Student: A histidine sits amid the helical face of this target, a DUF7344 domain-containing protein from Halosimplex. How does a 65-residue minibinder fit around it?

Target: MSSQKPTTVPVSQLSEADDDLVYSALAVADRRFVLAMLADREGPVHLSSVADALAARKHDGTGSAESTVRSTTTALYHVHAPKLDDAGLARFDREAEEVELAVDAERVRDIVDLPSID

Starting binder: GPLKPLTRAERKELSRLRDEAYAEMAKRIAEFEKTLPEEEAFEKTVALYEEYYVKLDRRKRELQA

Modelled complex:
Amino acid sequence: MSSQKPTTVPVSQLSEADDDLVYSALAVADRRFVLAMLADREGPVHLSSVADALAARKHDGTGSAESTVRSTTTALYHVHAPKLDDAGLARFDREAEEVELAVDAERVRDIVDLPSID
Amino acid sequence: GPLKPLTRAERKELSRLRDEAYAEMAKRIAEFEKTLPEEEAFEKTVALYEEYYVKLDRRKRELQA
Repeated sequence: MSSQKPTTVPVSQLSEADDDLVYSALAVADRRFVLAMLADREGPVHLSSVADALAARKHDGTGSAESTVRSTTTALYHVHAPKLDDAGLARFDREAEEVELAVDAERVRDIVDLPSID
Repeated sequence: GPLKPLTRAERKELSRLRDEAYAEMAKRIAEFEKTLPEEEAFEKTVALYEEYYVKLDRRKRELQA
């Protein structure tokens, strides 16, 4: 059992606001899924790849799969990636439309571990 | 002068404003989807997201002034 150091990386950059920002970012299941996906990857991931995977999980047969991907991409670009960046959990390059994990992948497993992400 | 970095309280305020904006946008997007054809609803949704991005970015720059 490891230490419960909530303000690990990078503490001096994200200290007092980080816990609140992290909790806000993790309140939404879509953002938790994005983090889990990024923890399995090395380097930046284009938002289109994230959107495809996320939309596949969310599609409920209502409307077209294409429409679900399109709306998921829009929300990732305008809401979710910025929220993850605010929290210091990911870096969002808006121009490149890429997102990359900004914390240790092991920390992501601690953050998103409680409910299974299957 | 040069832009100052945001304090942690200011970063938290911007995050809260983003959450409030998203909640309001969700209501308006649902309205678009109920009242407009699919393509028109999507176009308005994208425009709405861009509108809120500009507002939040402006607020951030005001805090950094």

Tutor: The binder lays two helices across the site around that residue, target H78. Every structure and effect on binding here is computed, not measured. Each mutant is compared with the baseline, the best design so far.

Student: On binder helix 2, E50 hydrogen-bonds to target H78 and Y53 rests against target R94. Is predicted binding enhanced by E50D/Y53F?

Tutor: No, diminished, and no reliable pose emerges. A shorter acid may fall short, or the tyrosine hydroxyl may matter; the pair cannot tell us which.

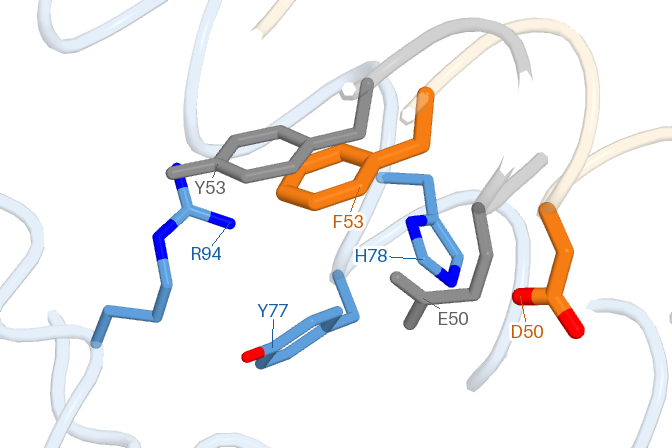
E50D/Y53F near target Y77, H78 and R94, with old side chains gray, new ones orange and target residues blue. Only one of the repeated predictions is pictured each time, with dashes for its possible hydrogen bonds; the discussion ignores those that don't recur across predictions.

Student: On helix 1, R11 grazes target L21, while R18 lies against target P82 and K83 and salt-bridges target D86. How does R11K/R18D alter the interaction?

Tutor: It is predicted to weaken, with no dependable pose. An acid facing target D86 could be repelled, though R11K may contribute.

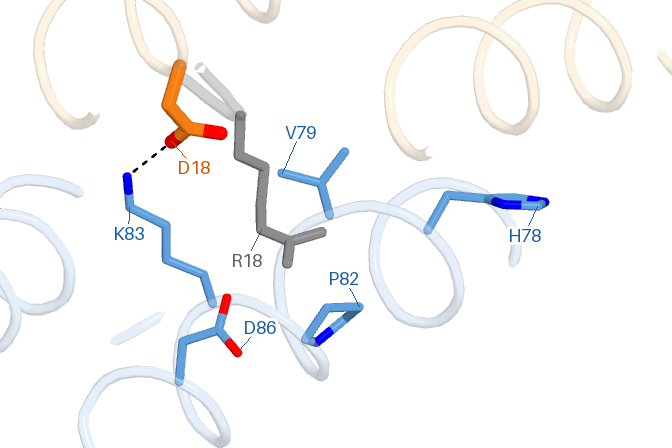
R18D near target P82, K83 and D86.

Student: Binder D19 salt-bridges target K83, and F42 leans on target R70. Does D19S/F42L reduce affinity?

Tutor: Yes, sharply in the prediction, and the pose becomes uncertain. A charge and an aromatic ring go together, so either loss could be responsible.

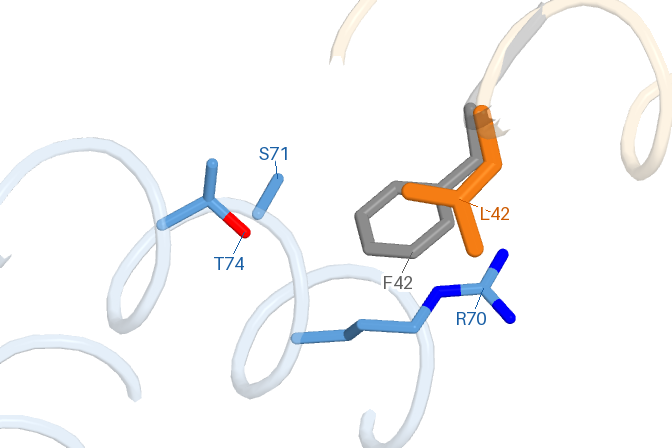
F42L laid onto the earlier pose, near target R70, S71 and T74.

Student: R8, on helix 1, has no steady target contact. Is binding enhanced by R8I?

Tutor: Yes, it is predicted to be, and this becomes the baseline. I8 just brushes target D18 in a loop, while binder R11 settles against target L21. The benefit may come indirectly, through that neighbor.

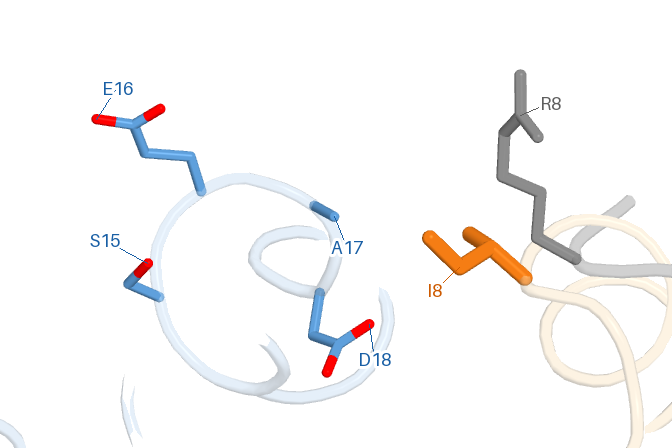
R8I near target E16, A17 and D18.

Student: K60, on helix 2, forms a salt bridge with target D85. What does K60I do to the interaction?

Tutor: The modelled interaction is greatly diminished. I60 only skims target R94, and the binder shifts: its K12 meets target D18, but its E39 loses a bridge to target R70. The lysine's charge pair probably helps fix the orientation.

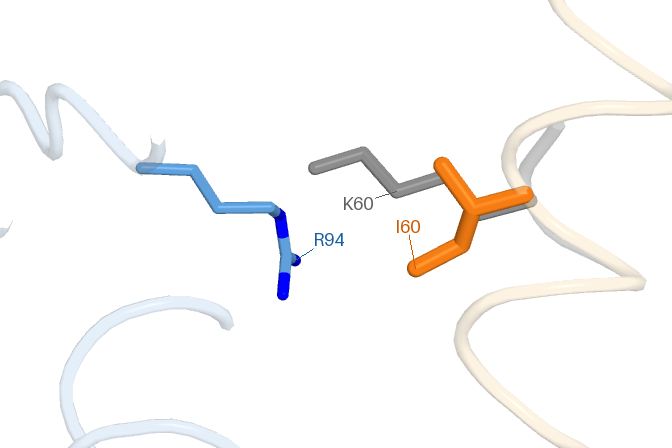
K60I near target R94, with the old binder laid onto the new pose.

Student: Does K60D, reversing the charge that pairs with target D85, reduce affinity?

Tutor: Yes, predicted affinity falls. D60 scarcely reaches target R94, and the pose moves again. Binder Y22 and Y53 pick up target H80 and H78, respectively, while binder E38 loses target S67 and Y49 loses target V79. The missing bridge is again a likely cause.

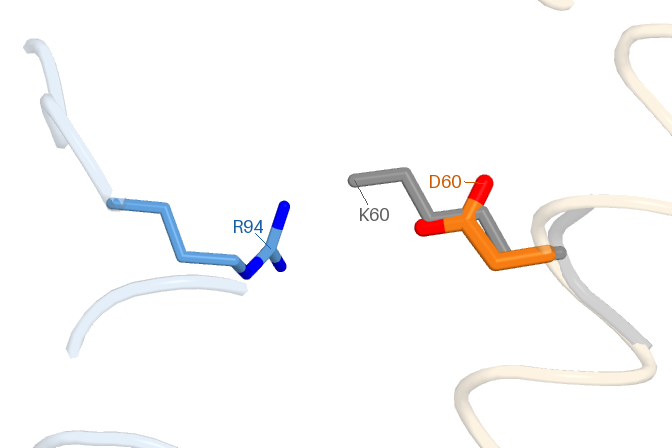
K60D near target R94, with the old binder laid onto the new pose.

Student: Binder R11 now lies against target L21 and hydrogen-bonds to the backbone of target D86. Does R11W enhance binding?

Tutor: No, computed binding is much poorer. Tryptophan touches both residues but loses the hydrogen bond, suggesting that bulk cannot replace arginine's long, flexible donor.

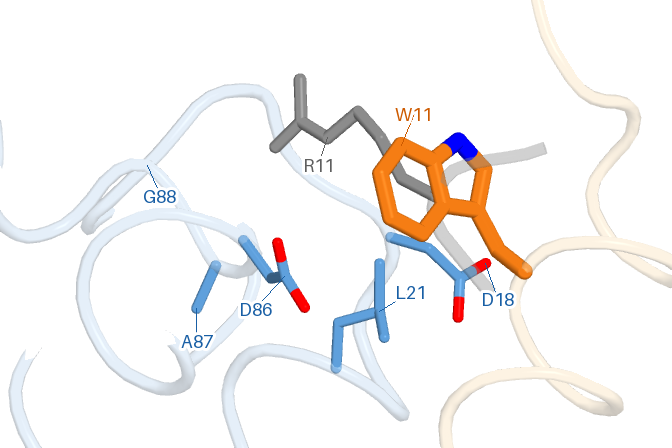
R11W near target L21, D86 and A87.

Student: In this baseline, binder E50 salt-bridges target R94. How does E50Y affect the interaction?

Tutor: It is expected to weaken. Y50 makes only glancing contact with target H78, and binder E38 loses its hydrogen bond to target S67. The position seems to favor an acid long enough to reach target R94.

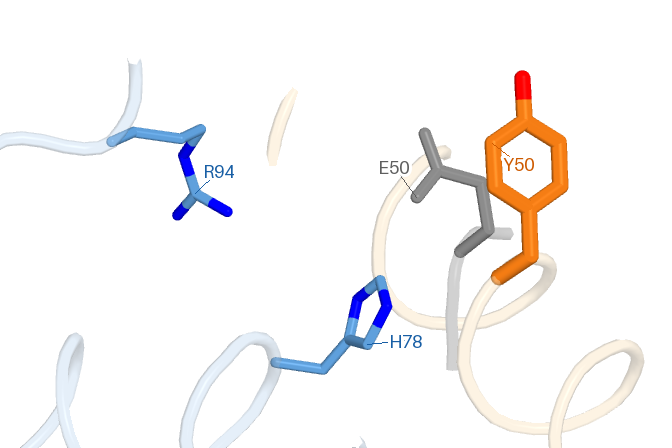
E50Y near target H78 and R94.

Student: F42, on helix 2, rests against target R70. Does F42Y lower affinity?

Tutor: No, the prediction leaves it about as is, so the baseline stays. Tyrosine keeps that contact, though binder D19 loses a hydrogen bond to target S24. The ring probably does the work, since aromatic faces suit arginine.

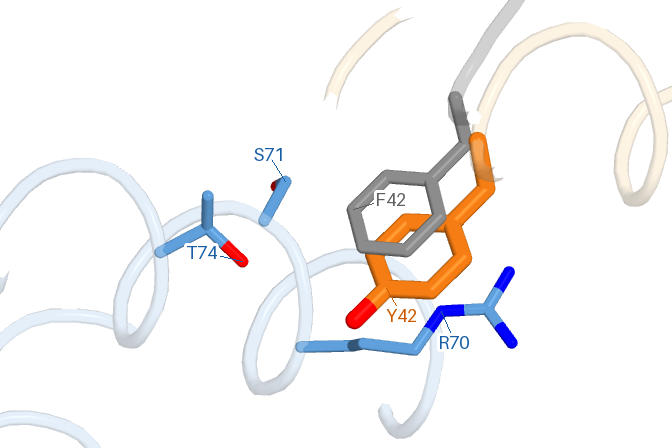
F42Y near target R70, S71 and T74.

Student: V46, a turn along helix 2, hardly reaches target T74. Is binding enhanced by V46Y?

Tutor: Yes, predicted binding improves, and Y46 joins I8 in the baseline. The ring lies against target T74 and H78, and binder E50 gains a hydrogen bond to that histidine. Tyrosine apparently fills space that valine leaves open.

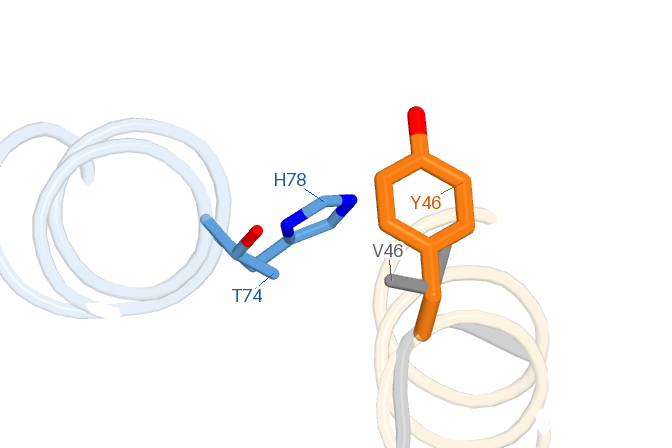
V46Y near target T74 and H78.

Student: Nearby, binder Y49 covers target T74, H78 and V79. How does Y49R alter the interaction?

Tutor: It is greatly diminished in the model. R49 finds no steady partner and the pose shifts. Binder Y53 reaches target T74 and D57 bridges to target R94, but binder E38, E39 and Y46 lose their holds on target S67, R70 and T74. With these neighbors, arginine seems unable to replace the ring's packing.

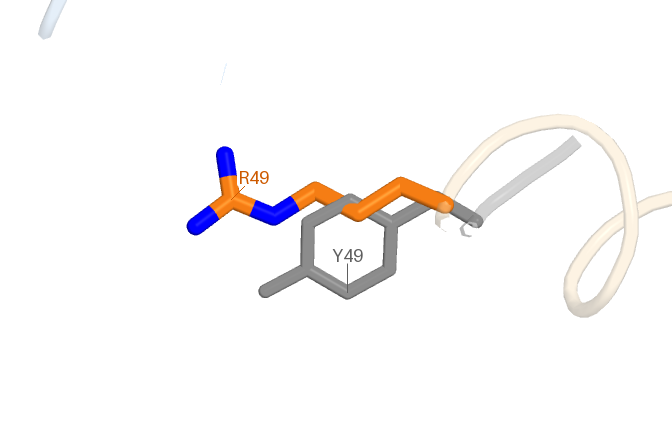
Y49R, with the old binder laid onto the new pose and no target residue near enough to draw.

Student: Binder I8 brushes target D18, and K60 pairs with target D85. Does I8L/K60R reduce affinity?

Tutor: Yes, computed affinity drops. L8 meets target A17 and binder S15 meets target D86, but R60 has no lasting contact. Keeping the charge does not keep the bridge, a plausible cause that this pair alone cannot establish.

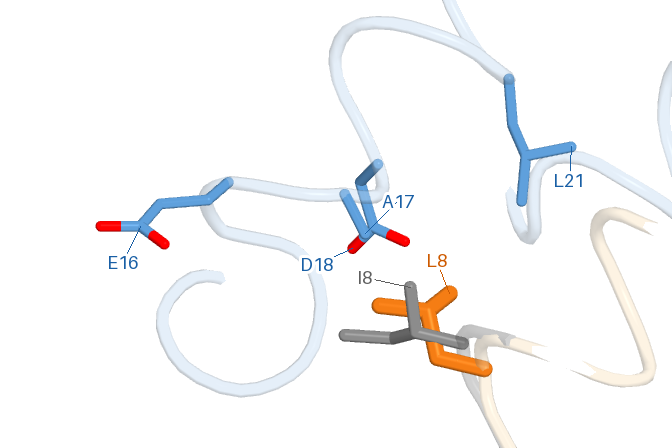
I8L near target A17, D18 and L21.

Student: On helix 1, L17 has no steady target contact. Y22 touches target V79 and K83 and hydrogen-bonds to the backbone of target H78. Does L17E/Y22D enhance binding?

Tutor: No, it is predicted to diminish it. E17 remains unengaged and D22 keeps only target V79, although binder Y53 gains target P82. A charge beside nonpolar valine may be unfavorable, but L17E could also matter.

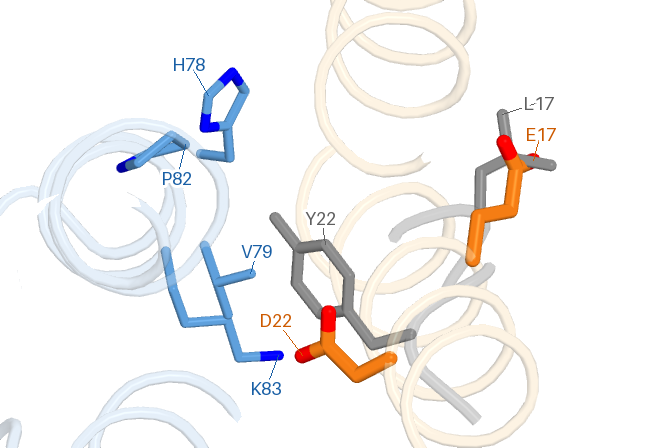
L17E/Y22D, with target H78, V79, P82 and K83.

Student: Binder R18 lies along target P82, K83 and D86, bridging to the last, and E39 pairs with target R70. What does R18D/E39P do?

Tutor: The predicted interaction is far weaker, with no trustworthy pose. Both bridges lose their binder charge partner, and proline can disrupt a helix, so neither change can be singled out.

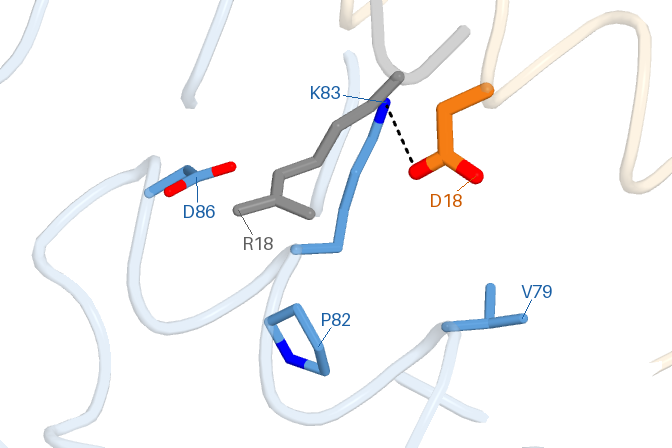
R18D near target P82, K83 and D86.

Student: Does I8L alone, at the light contact with target D18, reduce affinity?

Tutor: No, modelled affinity is about the same, and I8 stays. Leucine sits more fully against target D18, and binder Y53 gains a hydrogen bond to target R94. This points to K60R as the liability in the earlier pair.

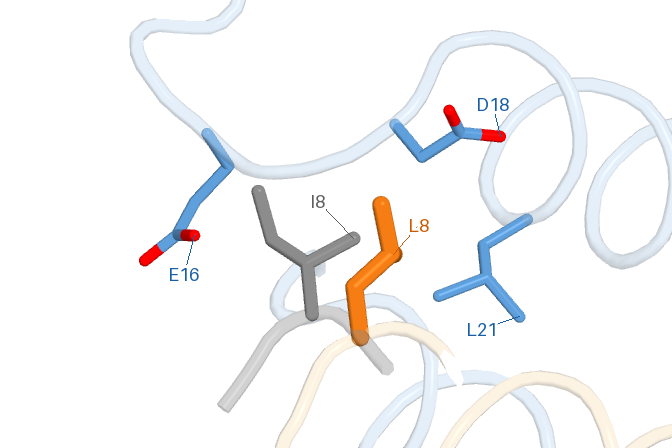
I8L near target E16, D18 and L21.

Student: Is binding enhanced by F42T, replacing the ring against target R70?

Tutor: No, it is predicted to fall steeply. Threonine only grazes the arginine, binder E39 loses its bridge to it, and binder Y46 loses target H78. Since tyrosine is tolerated here, a broad ring probably supports this whole patch.

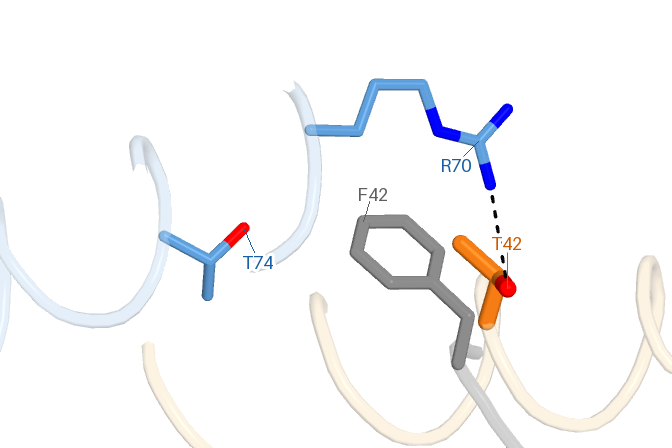
F42T near target R70 and T74.

Student: How does E39D, shortening the acid paired with target R70, alter the interaction?

Tutor: The prediction is essentially unaltered, so E39 remains. Aspartate still forms the bridge, perhaps because the flexible arginine accommodates either length.

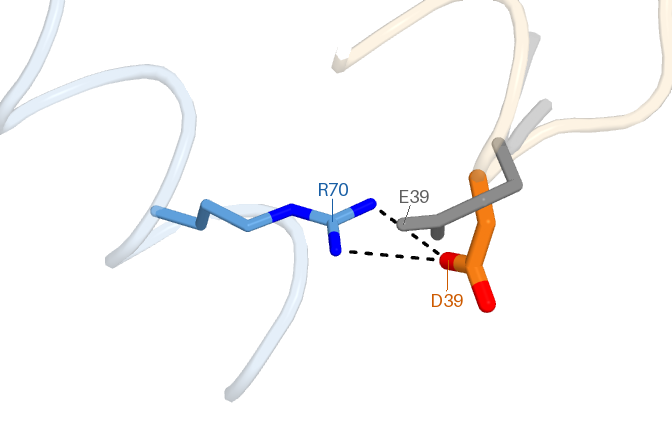
E39D near target R70.

Student: Binder Y22 touches target V79, K83 and the H78 backbone, while Y49 covers target T74, H78 and V79. Does Y22L/Y49R reduce affinity?

Tutor: No, it raises predicted affinity and becomes the baseline. L22 rests on target V79 and R49 on target H78, while binder F42 gains target T74 and Y53 gains target P82. Y49R alone fares very badly, so context matters: the smaller leucine may give arginine room to settle. Without Y22L alone, we cannot tell whether the arginine helps or is merely tolerated.

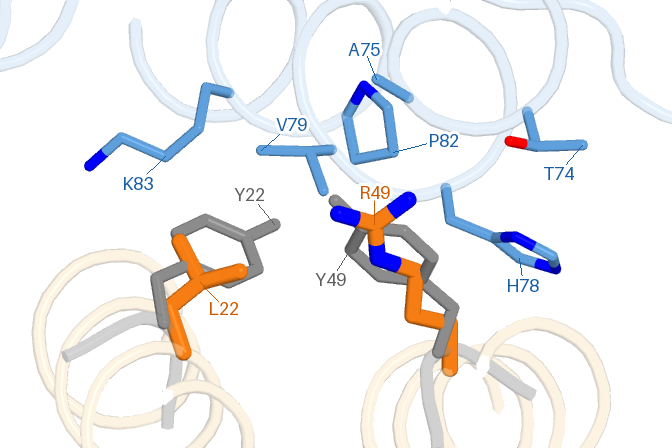
Y22L/Y49R near target T74, H78, V79 and P82.

Student: Binder R18 still lies against target P82 and K83 and bridges to target D86. Is binding enhanced by R18L?

Tutor: No, predicted binding is far worse, with no reliable pose. This isolates position 18 and suggests that a nonpolar side chain cannot stand in for arginine's reach and charge, consistent with both R18D mutants.

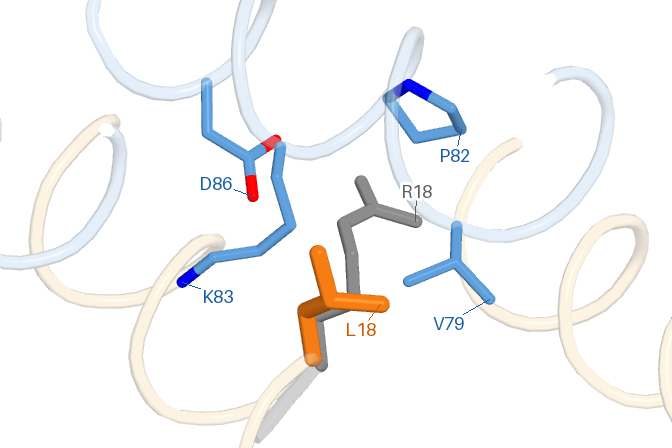
R18L laid onto the earlier pose, near target P82, K83 and D86.

Student: Which design comes out best overall?

Tutor: R8I/Y22L/V46Y/Y49R, which is predicted to bind far better than the start and has a confidently modelled interface.

Final binder: GPLKPLTIAERKELSRLRDEALAEMAKRIAEFEKTLPEEEAFEKTYALREEYYVKLDRRKRELQA

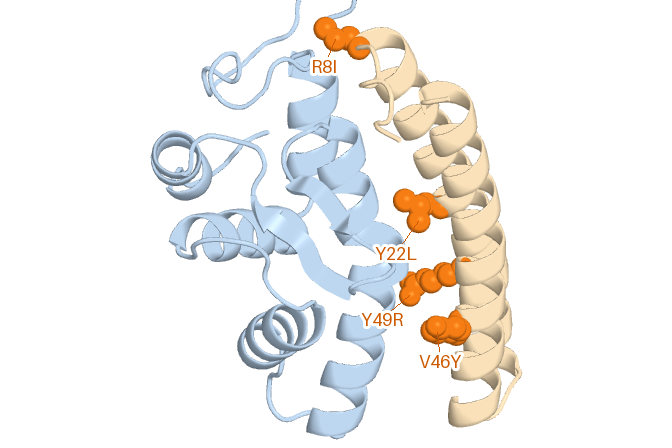
The final complex, with the target pale blue, the binder pale orange and side chains that differ from the start as orange spheres.

Student: What does this target want from a binder?

Tutor: The predictions favor close packing around target T74, H78 and V79, flanked by well-placed charges. For packing, that means an aromatic ring at binder 42 against target R70, tyrosine at 46, and leucine at 22 together with arginine at 49. Isoleucine or leucine suits position 8 at the edge.

Among the charges, they favor binder R18 for target D86, K60 for target D85, E50 for target R94 and H78, and R11 for the backbone around target D86. Either acid serves at binder 39. Binder D19 against target K83 and Y53 against target P82, F92 and R94 also line the interface, though neither is changed in isolation.

The predictions argue against removing those charges, swapping K60 even for arginine, putting tryptophan at 11, shrinking the ring at 42, or introducing R49 while Y22 remains.